The target is a DUF968 domain-containing protein, shown here in whole or in part: MSKKRATKAERKHMDRVTALGCIVCTQLGYSDSPAGIHHIRAGQGTGQRADHYHTIPLCPIHHQTGGYGVAYHAGPQVWENNFGTESELLVQVMYELEGKKYA

The starting binder is a nanobody, numbered sequentially along its chain: QVQLVESGGGLVQAGGSLRLSCAASGRTFSIYIIGWFRQAPGKEREIVGAINWDEGIAYYADSVRGRVTISRDYAQNTVYLQMNSLKPEDTAVYYCAALVERRGRTRPRRNLFDYWGQGTQVTVSS

Computed backbone of the complex, before any changes:
Amino acid sequence: MSKKRATKAERKHMDRVTALGCIVCTQLGYSDSPAGIHHIRAGQGTGQRADHYHTIPLCPIHHQTGGYGVAYHAGPQVWENNFGTESELLVQVMYELEGKKYA
Amino acid sequence: QVQLVESGGGLVQAGGSLRLSCAASGRTFSIYIIGWFRQAPGKEREIVGAINWDEGIAYYADSVRGRVTISRDYAQNTVYLQMNSLKPEDTAVYYCAALVERRGRTRPRRNLFDYWGQGTQVTVSS
Repeated sequence: MSKKRATKAERKHMDRVTALGCIVCTQLGYSDSPAGIHHIRAGQGTGQRADHYHTIPLCPIHHQTGGYGVAYHAGPQVWENNFGTESELLVQVMYELEGKKYA
Repeated sequence: QVQLVESGGGLVQAGGSLRLSCAASGRTFSIYIIGWFRQAPGKEREIVGAINWDEGIAYYADSVRGRVTISRDYAQNTVYLQMNSLKPEDTAVYYCAALVERRGRTRPRRNLFDYWGQGTQVTVSS
């Protein structure tokens, strides 16, 4: 099924994801790195949208601009070798969100 | 402590279906994530998918996407892996694992699930 515009619940989820900060920067020991949403591309064809719940937070450097071995879009395979597969990072995001459920 | 017991493995023909169960006991309120993994002979263990405990939101690895469904029965503390359209390459020992609430500031690392079941064999014949 094609993904539609995000529902209120999906937008709230993605806001919680971005609030974690860049997951790669966090892995490297940095905090407070502003992040945007990266929809997991595993199993998706070009032009397909992933589920809004299958998202990880990446800063611009680790997402697009950081070059080979640093930005996902500069080389997904080497990026995953360096930082973890998209599925591994998604599980980490799921874990972090469970620990930060609203109190 | 959390204990996990898998069941439902067996021999099945290619194209067939099988449902695995993962029954959790012990301090199940601490469970955040249940993951399903598999390990074929001579290969590294790989994730099949994962589900968050409270909301039931599931993720699936590419190798099984569209052929598996992970669901939970929260009242029974059981997670299921429904596998359809099985292929010989799905032959493996299947494990469930639990990622529970952790204290401290240790950053998660790859394959950091805390508790593991003993595994159940799935064999898909052609």

The site centers on a target helix bearing S87, L90, V91, M94 and Y95, followed by a loop containing E98 and K101. The nanobody's CDR1 and CDR3 lie against this helix, while CDR2 also reaches the target's loop residues Y53 and H54. All structures and outcomes here are computed, and no affinity has been measured. Each design is made from, and compared with, the best so far, called the template. Replacements are always in the binder.

## Design 1: E101->R

Introduce E101->R into CDR3 and the prediction is a decline in binding. The glutamate only grazes the target's Y95, yet with arginine the complex cannot be modelled with confidence. So marginal a contact does not explain the loss.

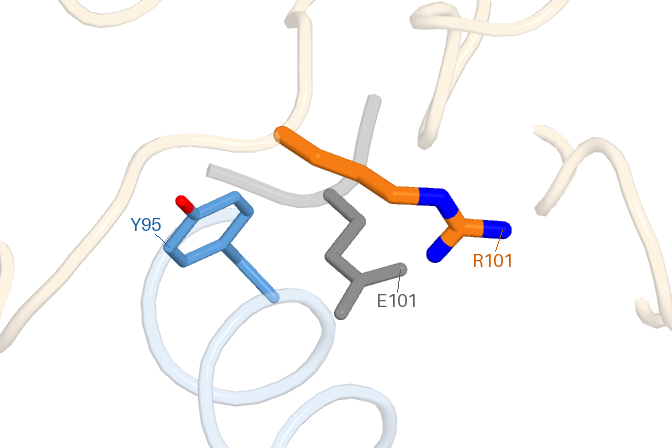
E101->R beside the target's Y95, with the old side chain in gray, the new in orange and target residues in blue. Throughout, dashed lines are the polar contacts of just the one model drawn; only those that persist from model to model count as bonds in the text.

## Design 2: F29->D

The F29->D variant is expected to lose affinity for the target. F29, in CDR1, has no stable target contact, and the aspartate variant has no reliable placement. Phenylalanine here often packs into the nanobody itself, so a charge may unsettle the loop.

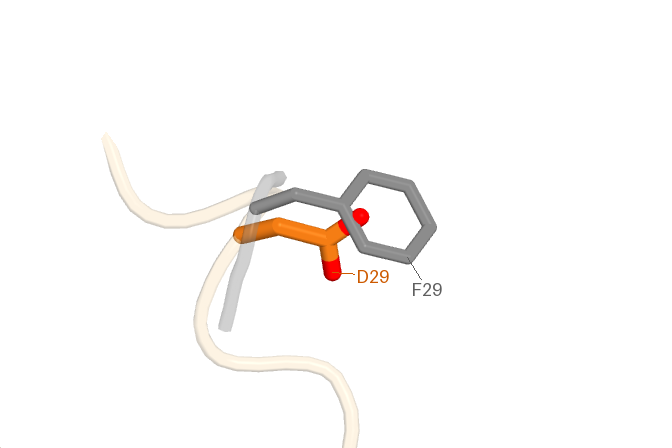
F29->D, with no target residue near enough to be drawn.

## Design 3: P108->N

When P108->N is assessed, the variant is predicted to bind less strongly than the template. The CDR3 proline rests against the target's Q92, whereas the asparagine variant finds no convincing pose. Proline restricts the backbone, which may help position the loop in this template.

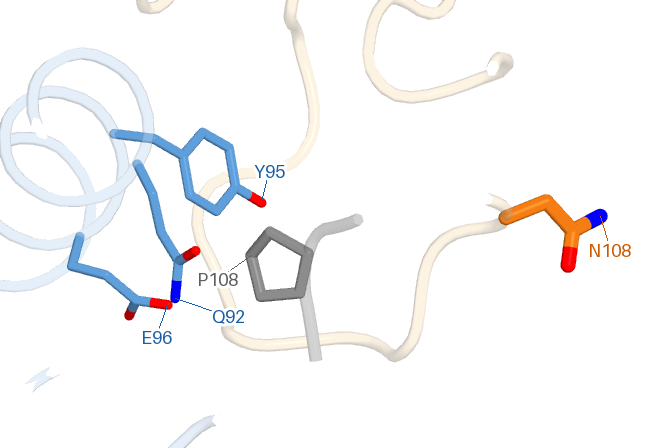
P108->N laid onto the earlier pose, near the target's Q92, Y95 and E96.

## Design 4: Y32->W, N52->E, A58->E, V100->P

Together, Y32->W, N52->E, A58->E and V100->P seem to hurt predicted binding. In the template, Y32 of CDR1 covers the target's Y95, E98 and G99. In CDR2, N52 skims M94 and E98, and the backbone of A58 hydrogen-bonds to H54; V100 of CDR3 brushes Y95. The variant's placement is uncertain. A new carboxylate near the target's E98 could be repelled, but no replacement can be singled out.

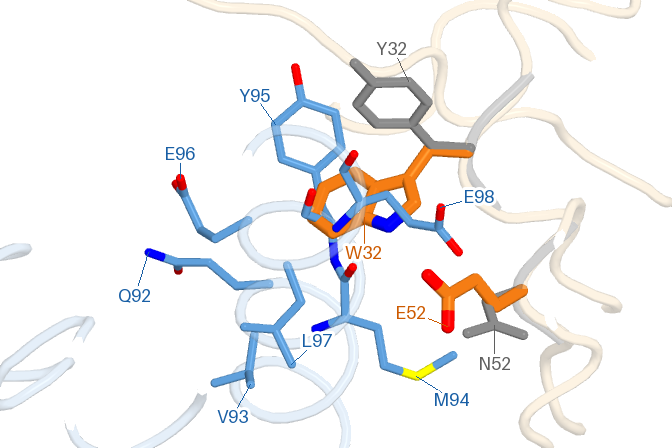
Y32->W and N52->E laid onto the earlier pose, along target residues Q92 to E98.

## Design 5: E55->S

Against the template, the E55->S variant loses on predicted affinity. E55, in CDR2, forms a salt bridge with the target's K101. Serine is short and uncharged, and no dependable complex emerges, which suggests that the charge pairing helps anchor this loop.

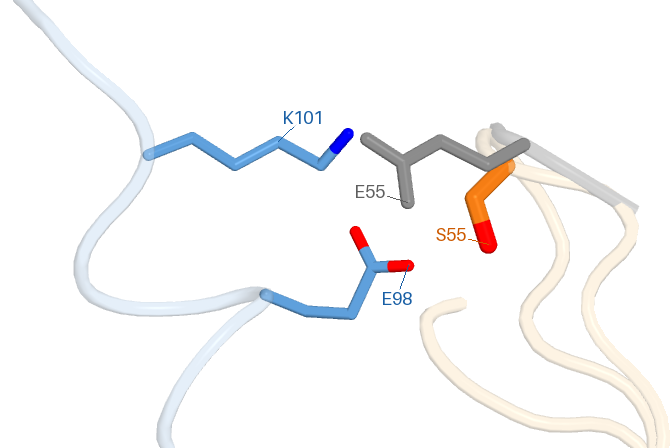
E55->S laid onto the earlier pose, near the target's E98 and K101.

## Design 6: R107->K

The R107->K variant is predicted to bind the target about as well as the template. In CDR3, arginine lies against the target's T26, and lysine against the neighboring Q27. Both are long and positive, and the guanidinium group appears dispensable. The template is unchanged.

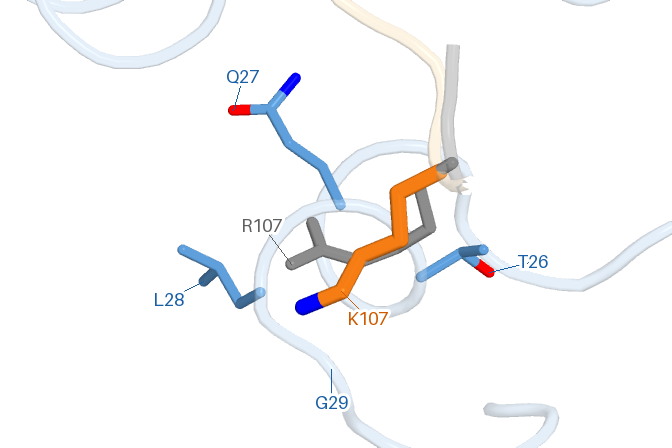
R107->K beside the target's T26, Q27, L28 and G29.

## Design 7: R102->K

Introduce R102->K and no shift in binding is predicted. This CDR3 position hydrogen-bonds to the target's Y95 through its backbone, which lysine does equally well. Elsewhere, the binder's D54 gains a hydrogen bond to Y102 and its E55 a salt bridge with R16, without evident benefit. The replacement is not kept.

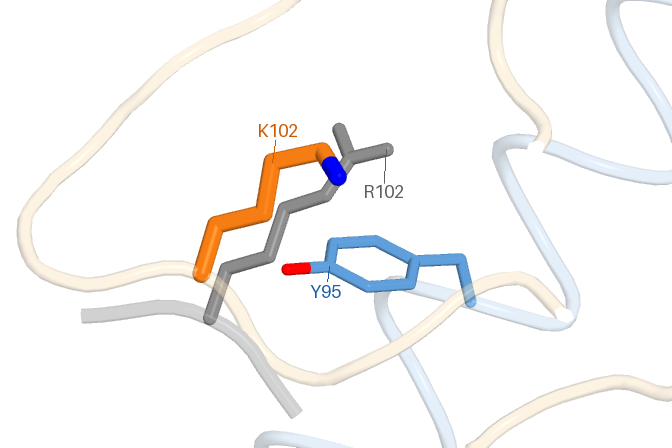
R102->K beside the target's Y95.

## Design 8: A50->N, N52->G, L99->I, F113->Y

The variant carrying A50->N, N52->G, L99->I and F113->Y is expected to lose much of its affinity. In the template, A50 and N52 of CDR2 lightly touch the target's M94, while L99 and F113 of CDR3 press on Y95 and V91. No trustworthy pose remains. Added polar groups may suit this nonpolar helix face poorly, although the individual effects cannot be separated.

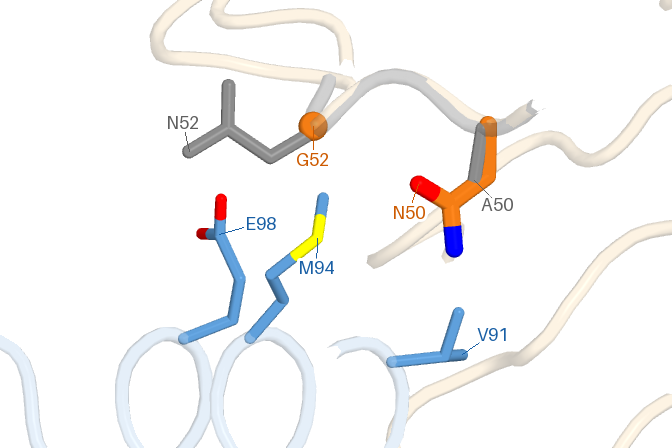
A50->N and N52->G laid onto the earlier pose, near the target's V91, M94 and E98.

## Design 9: F113->P

Assessed alone, F113->P gives a variant predicted to bind far less strongly than the template. The phenylalanine ring sits on the target's V91, and with proline the binder cannot be placed confidently. Proline both removes a broad hydrophobic surface and constrains the base of CDR3; either could account for the result.

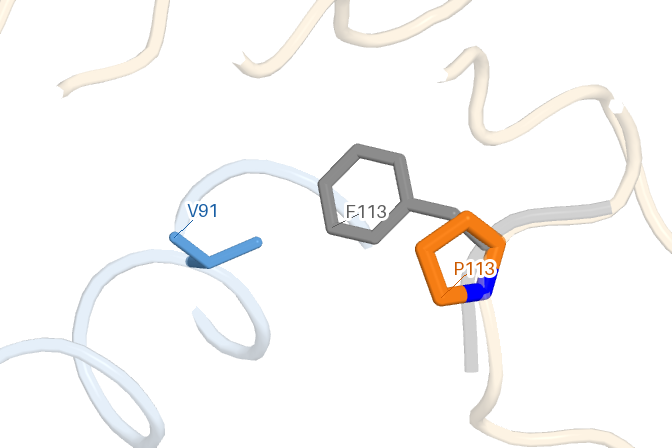
F113->P laid onto the earlier pose, beside the target's V91.

## Design 10: I33->A, Y59->S, V100->F, R110->L

The combination of I33->A, Y59->S, V100->F and R110->L seems to hurt modelled binding severely. In the template, I33 of CDR1 meets the target's M94, Y59 of CDR2 covers S87 and L90, and V100 grazes Y95. R110 of CDR3 pairs with E88 and hydrogen-bonds to the backbone of E80 and N81. The variant lacks a credible pose. Two packing side chains shrink, another grows and a charge disappears, so the cause remains unresolved.

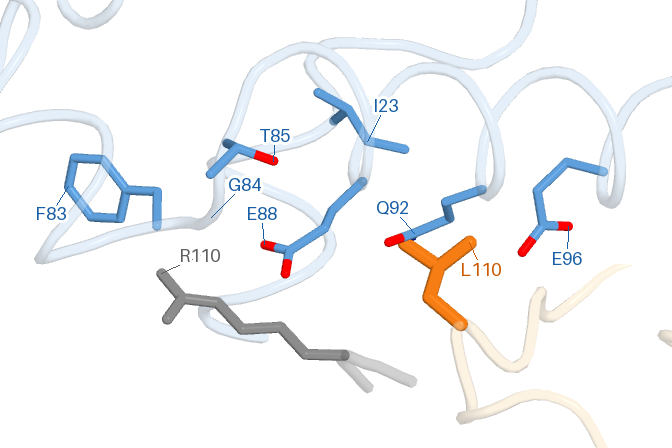
R110->L laid onto the earlier pose, near target residues including F83, G84, T85 and E88.

## Design 11: Y32->I, D54->E, Y59->F, P108->A

Against the template, the variant with Y32->I, D54->E, Y59->F and P108->A ties on predicted affinity. I32 retains the target's Y95 and E98 but loses G99. In CDR2, E54 gives up the salt bridge with K101 and stays near the like-charged E98, while F59 spreads from S87 and L90 onto H54, V91 and M94. A108 loses Q92, although the binder's R105 and T106 make new hydrogen bonds to L20 and Q92, respectively. Gains and losses may cancel, and the template stands.

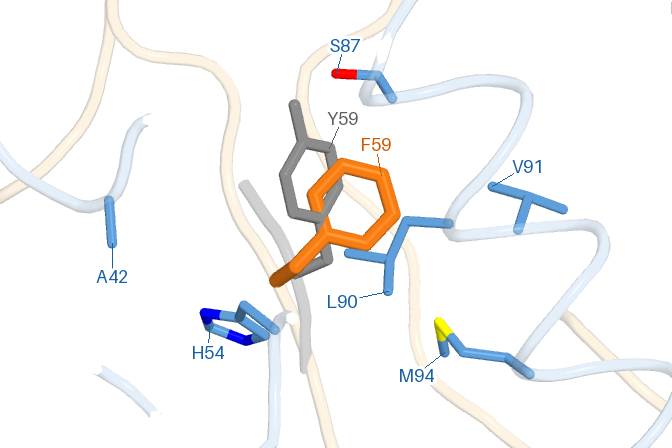
Y59->F among the target's A42, H54, S87, L90, V91 and M94.

## Design 12: I33->V

The I33->V variant is predicted to bind the target far better. Isoleucine contacts the target's M94, whereas valine, one carbon smaller, contacts both M94 and Y95. In CDR2, N52 now lies against M94 and hydrogen-bonds to its backbone, and D54 rests on E98. The smaller side chain probably lets both loops settle closer to the helix while preserving hydrophobic contact. This design becomes the template.

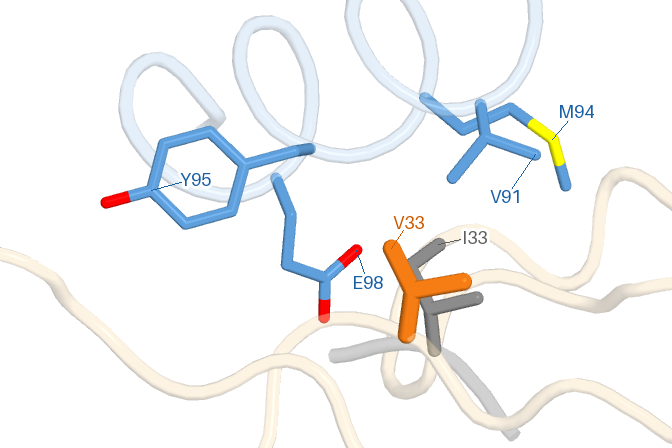
I33->V near the target's V91, M94, Y95 and E98.

## Design 13: E101->R

Introduce E101->R into the V33 template and the prediction is essentially unchanged binding. Arginine, like glutamate, only brushes the target's Y95. The same replacement lowered predicted binding in design 1, so the better-seated template may be more tolerant. It is not adopted here.

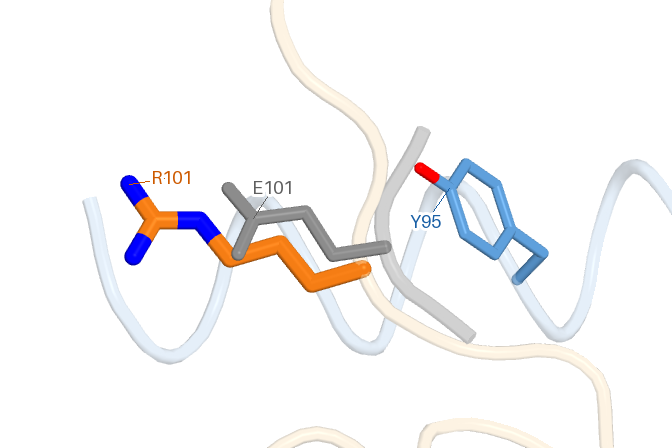
E101->R beside the target's Y95.

## Design 14: Y32->L

The Y32->L variant is expected to lose affinity sharply. Leucine keeps the tyrosine's contacts with the target's Y95, E98 and G99, and adds Y102. CDR2, however, rearranges: N52 and W53 engage E98, E55 takes over from D54 in packing against K101, and N52 loses both its packing and its hydrogen bond with M94. Losing that anchor may outweigh the additions, although the contacts do not show why leucine causes the shift.

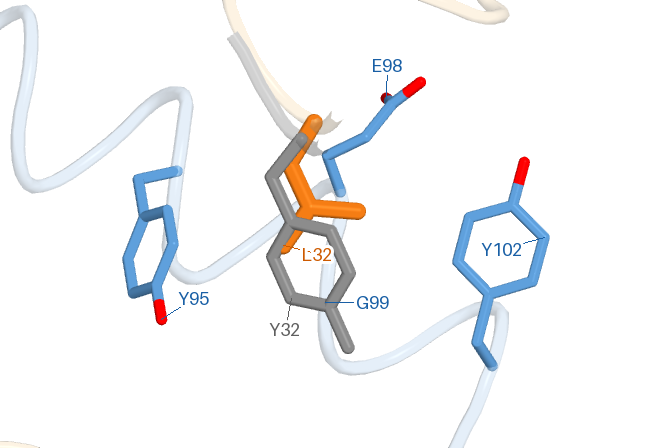
Y32->L among the target's Y95, E98, G99 and Y102.

## Design 15: V33->W

When V33->W is assessed, the variant is predicted to bind far more weakly than the template. Valine fits against the target's M94 and Y95, while tryptophan yields no reliable complex. Since even isoleucine fares worse than valine, the indole ring is probably too large for this space.

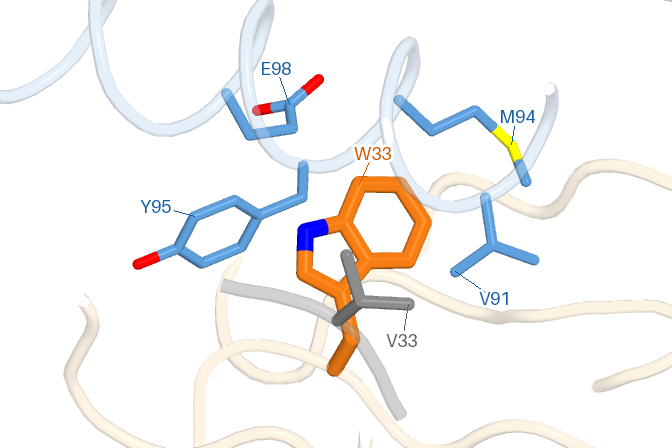
V33->W laid onto the earlier pose, near the target's V91, M94, Y95 and E98.

## Design 16: Y32->P

Y32->P seems not to matter for predicted binding. Proline keeps contact with the target's Y95 and E98 but not G99. The binder's N52 gains packing on E98, R102 on Y95, and Y59 exchanges H54 for A42. Unlike leucine, proline leaves the bond from N52 to M94 intact, and an aromatic ring appears unnecessary here. The template keeps Y32.

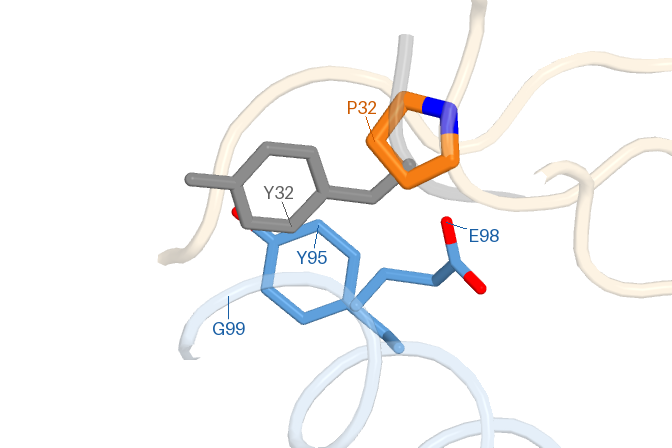
Y32->P beside the target's Y95, E98 and G99.

## Design 17: Y32->P, E101->R, R107->Y, P108->N

Against the template, the variant with Y32->P, E101->R, R107->Y and P108->N wins on predicted affinity. P32 again meets the target's Y95 and E98. R101 now lies along Y95 and K100 and hydrogen-bonds to the backbone of G99. Where R107 merely grazed T26, Y107 rests on Q27, L89 and Q92. Position 108 has no stable contact before or after, which may be why asparagine is now tolerated.

Elsewhere, the binder's N52 packs against and hydrogen-bonds to E98, and framework R65 reaches Q44; Y59 loses H54, and R102 its bond to Y95. Because P32 and R101 are each neutral alone on this template, the gain may come from Y107 or from cooperation among the replacements, but no variant settles this. All four are retained.

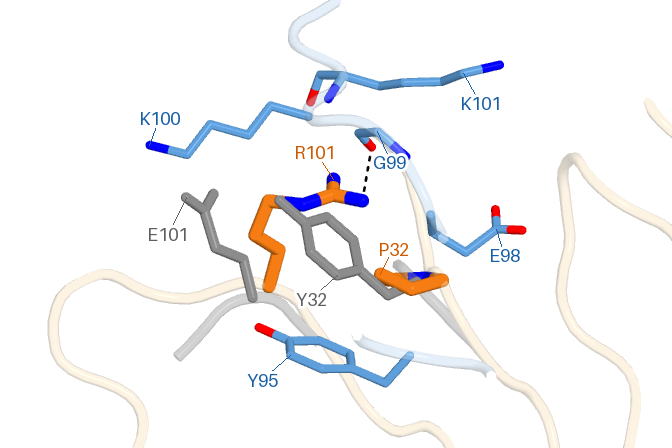
E101->R and Y32->P near the target's Y95, E98, G99, K100 and K101.

## What the predictions favor

Design 17 is the best overall, with a confidently modelled interface and much stronger predicted binding than the start. It carries Y32->P, I33->V, E101->R, R107->Y and P108->N: QVQLVESGGGLVQAGGSLRLSCAASGRTFSIPVIGWFRQAPGKEREIVGAINWDEGIAYYADSVRGRVTISRDYAQNTVYLQMNSLKPEDTAVYYCAALVRRRGRTYNRRNLFDYWGQGTQVTVSS

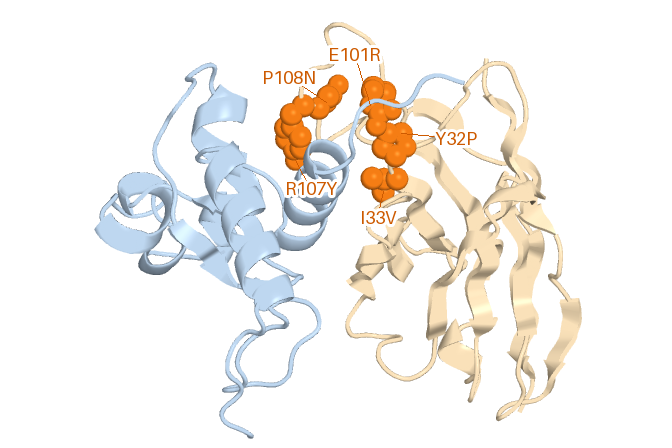
The final complex, with the target in pale blue, the binder in pale orange and side chains that differ from the start as orange spheres.

The predictions favor close, nonpolar packing on the target's V91, M94 and Y95. The clearest preference is for valine at binder position 33, supported in the model by L99 on Y95, by L112 and F113 on V91, and by Y59 on S87 and L90. Position 32 accepts tyrosine or proline, apparently provided that N52 keeps its hydrogen bond to the backbone of M94.

Around this core, the models favor polar partners: CDR2 hydrogen bonds to the target's E98, and an acidic residue at binder position 55, which pairs with K101 at the start and R16 at the end. The binder's D62 and R65 hold the loop at G43 and Q44, and its R109 takes over from R110 at the backbone of E80 and N81. Arginine at 101 and tyrosine at 107 extend the interface, but are favored only as part of a combination.

The predictions argue against bulk at binder position 33, leucine at 32, proline at 113, aspartate at 29 and serine at 55. At positions 101 and 108 the outcome depends on context, so a replacement disfavored in one design may be acceptable in a better-fitting one.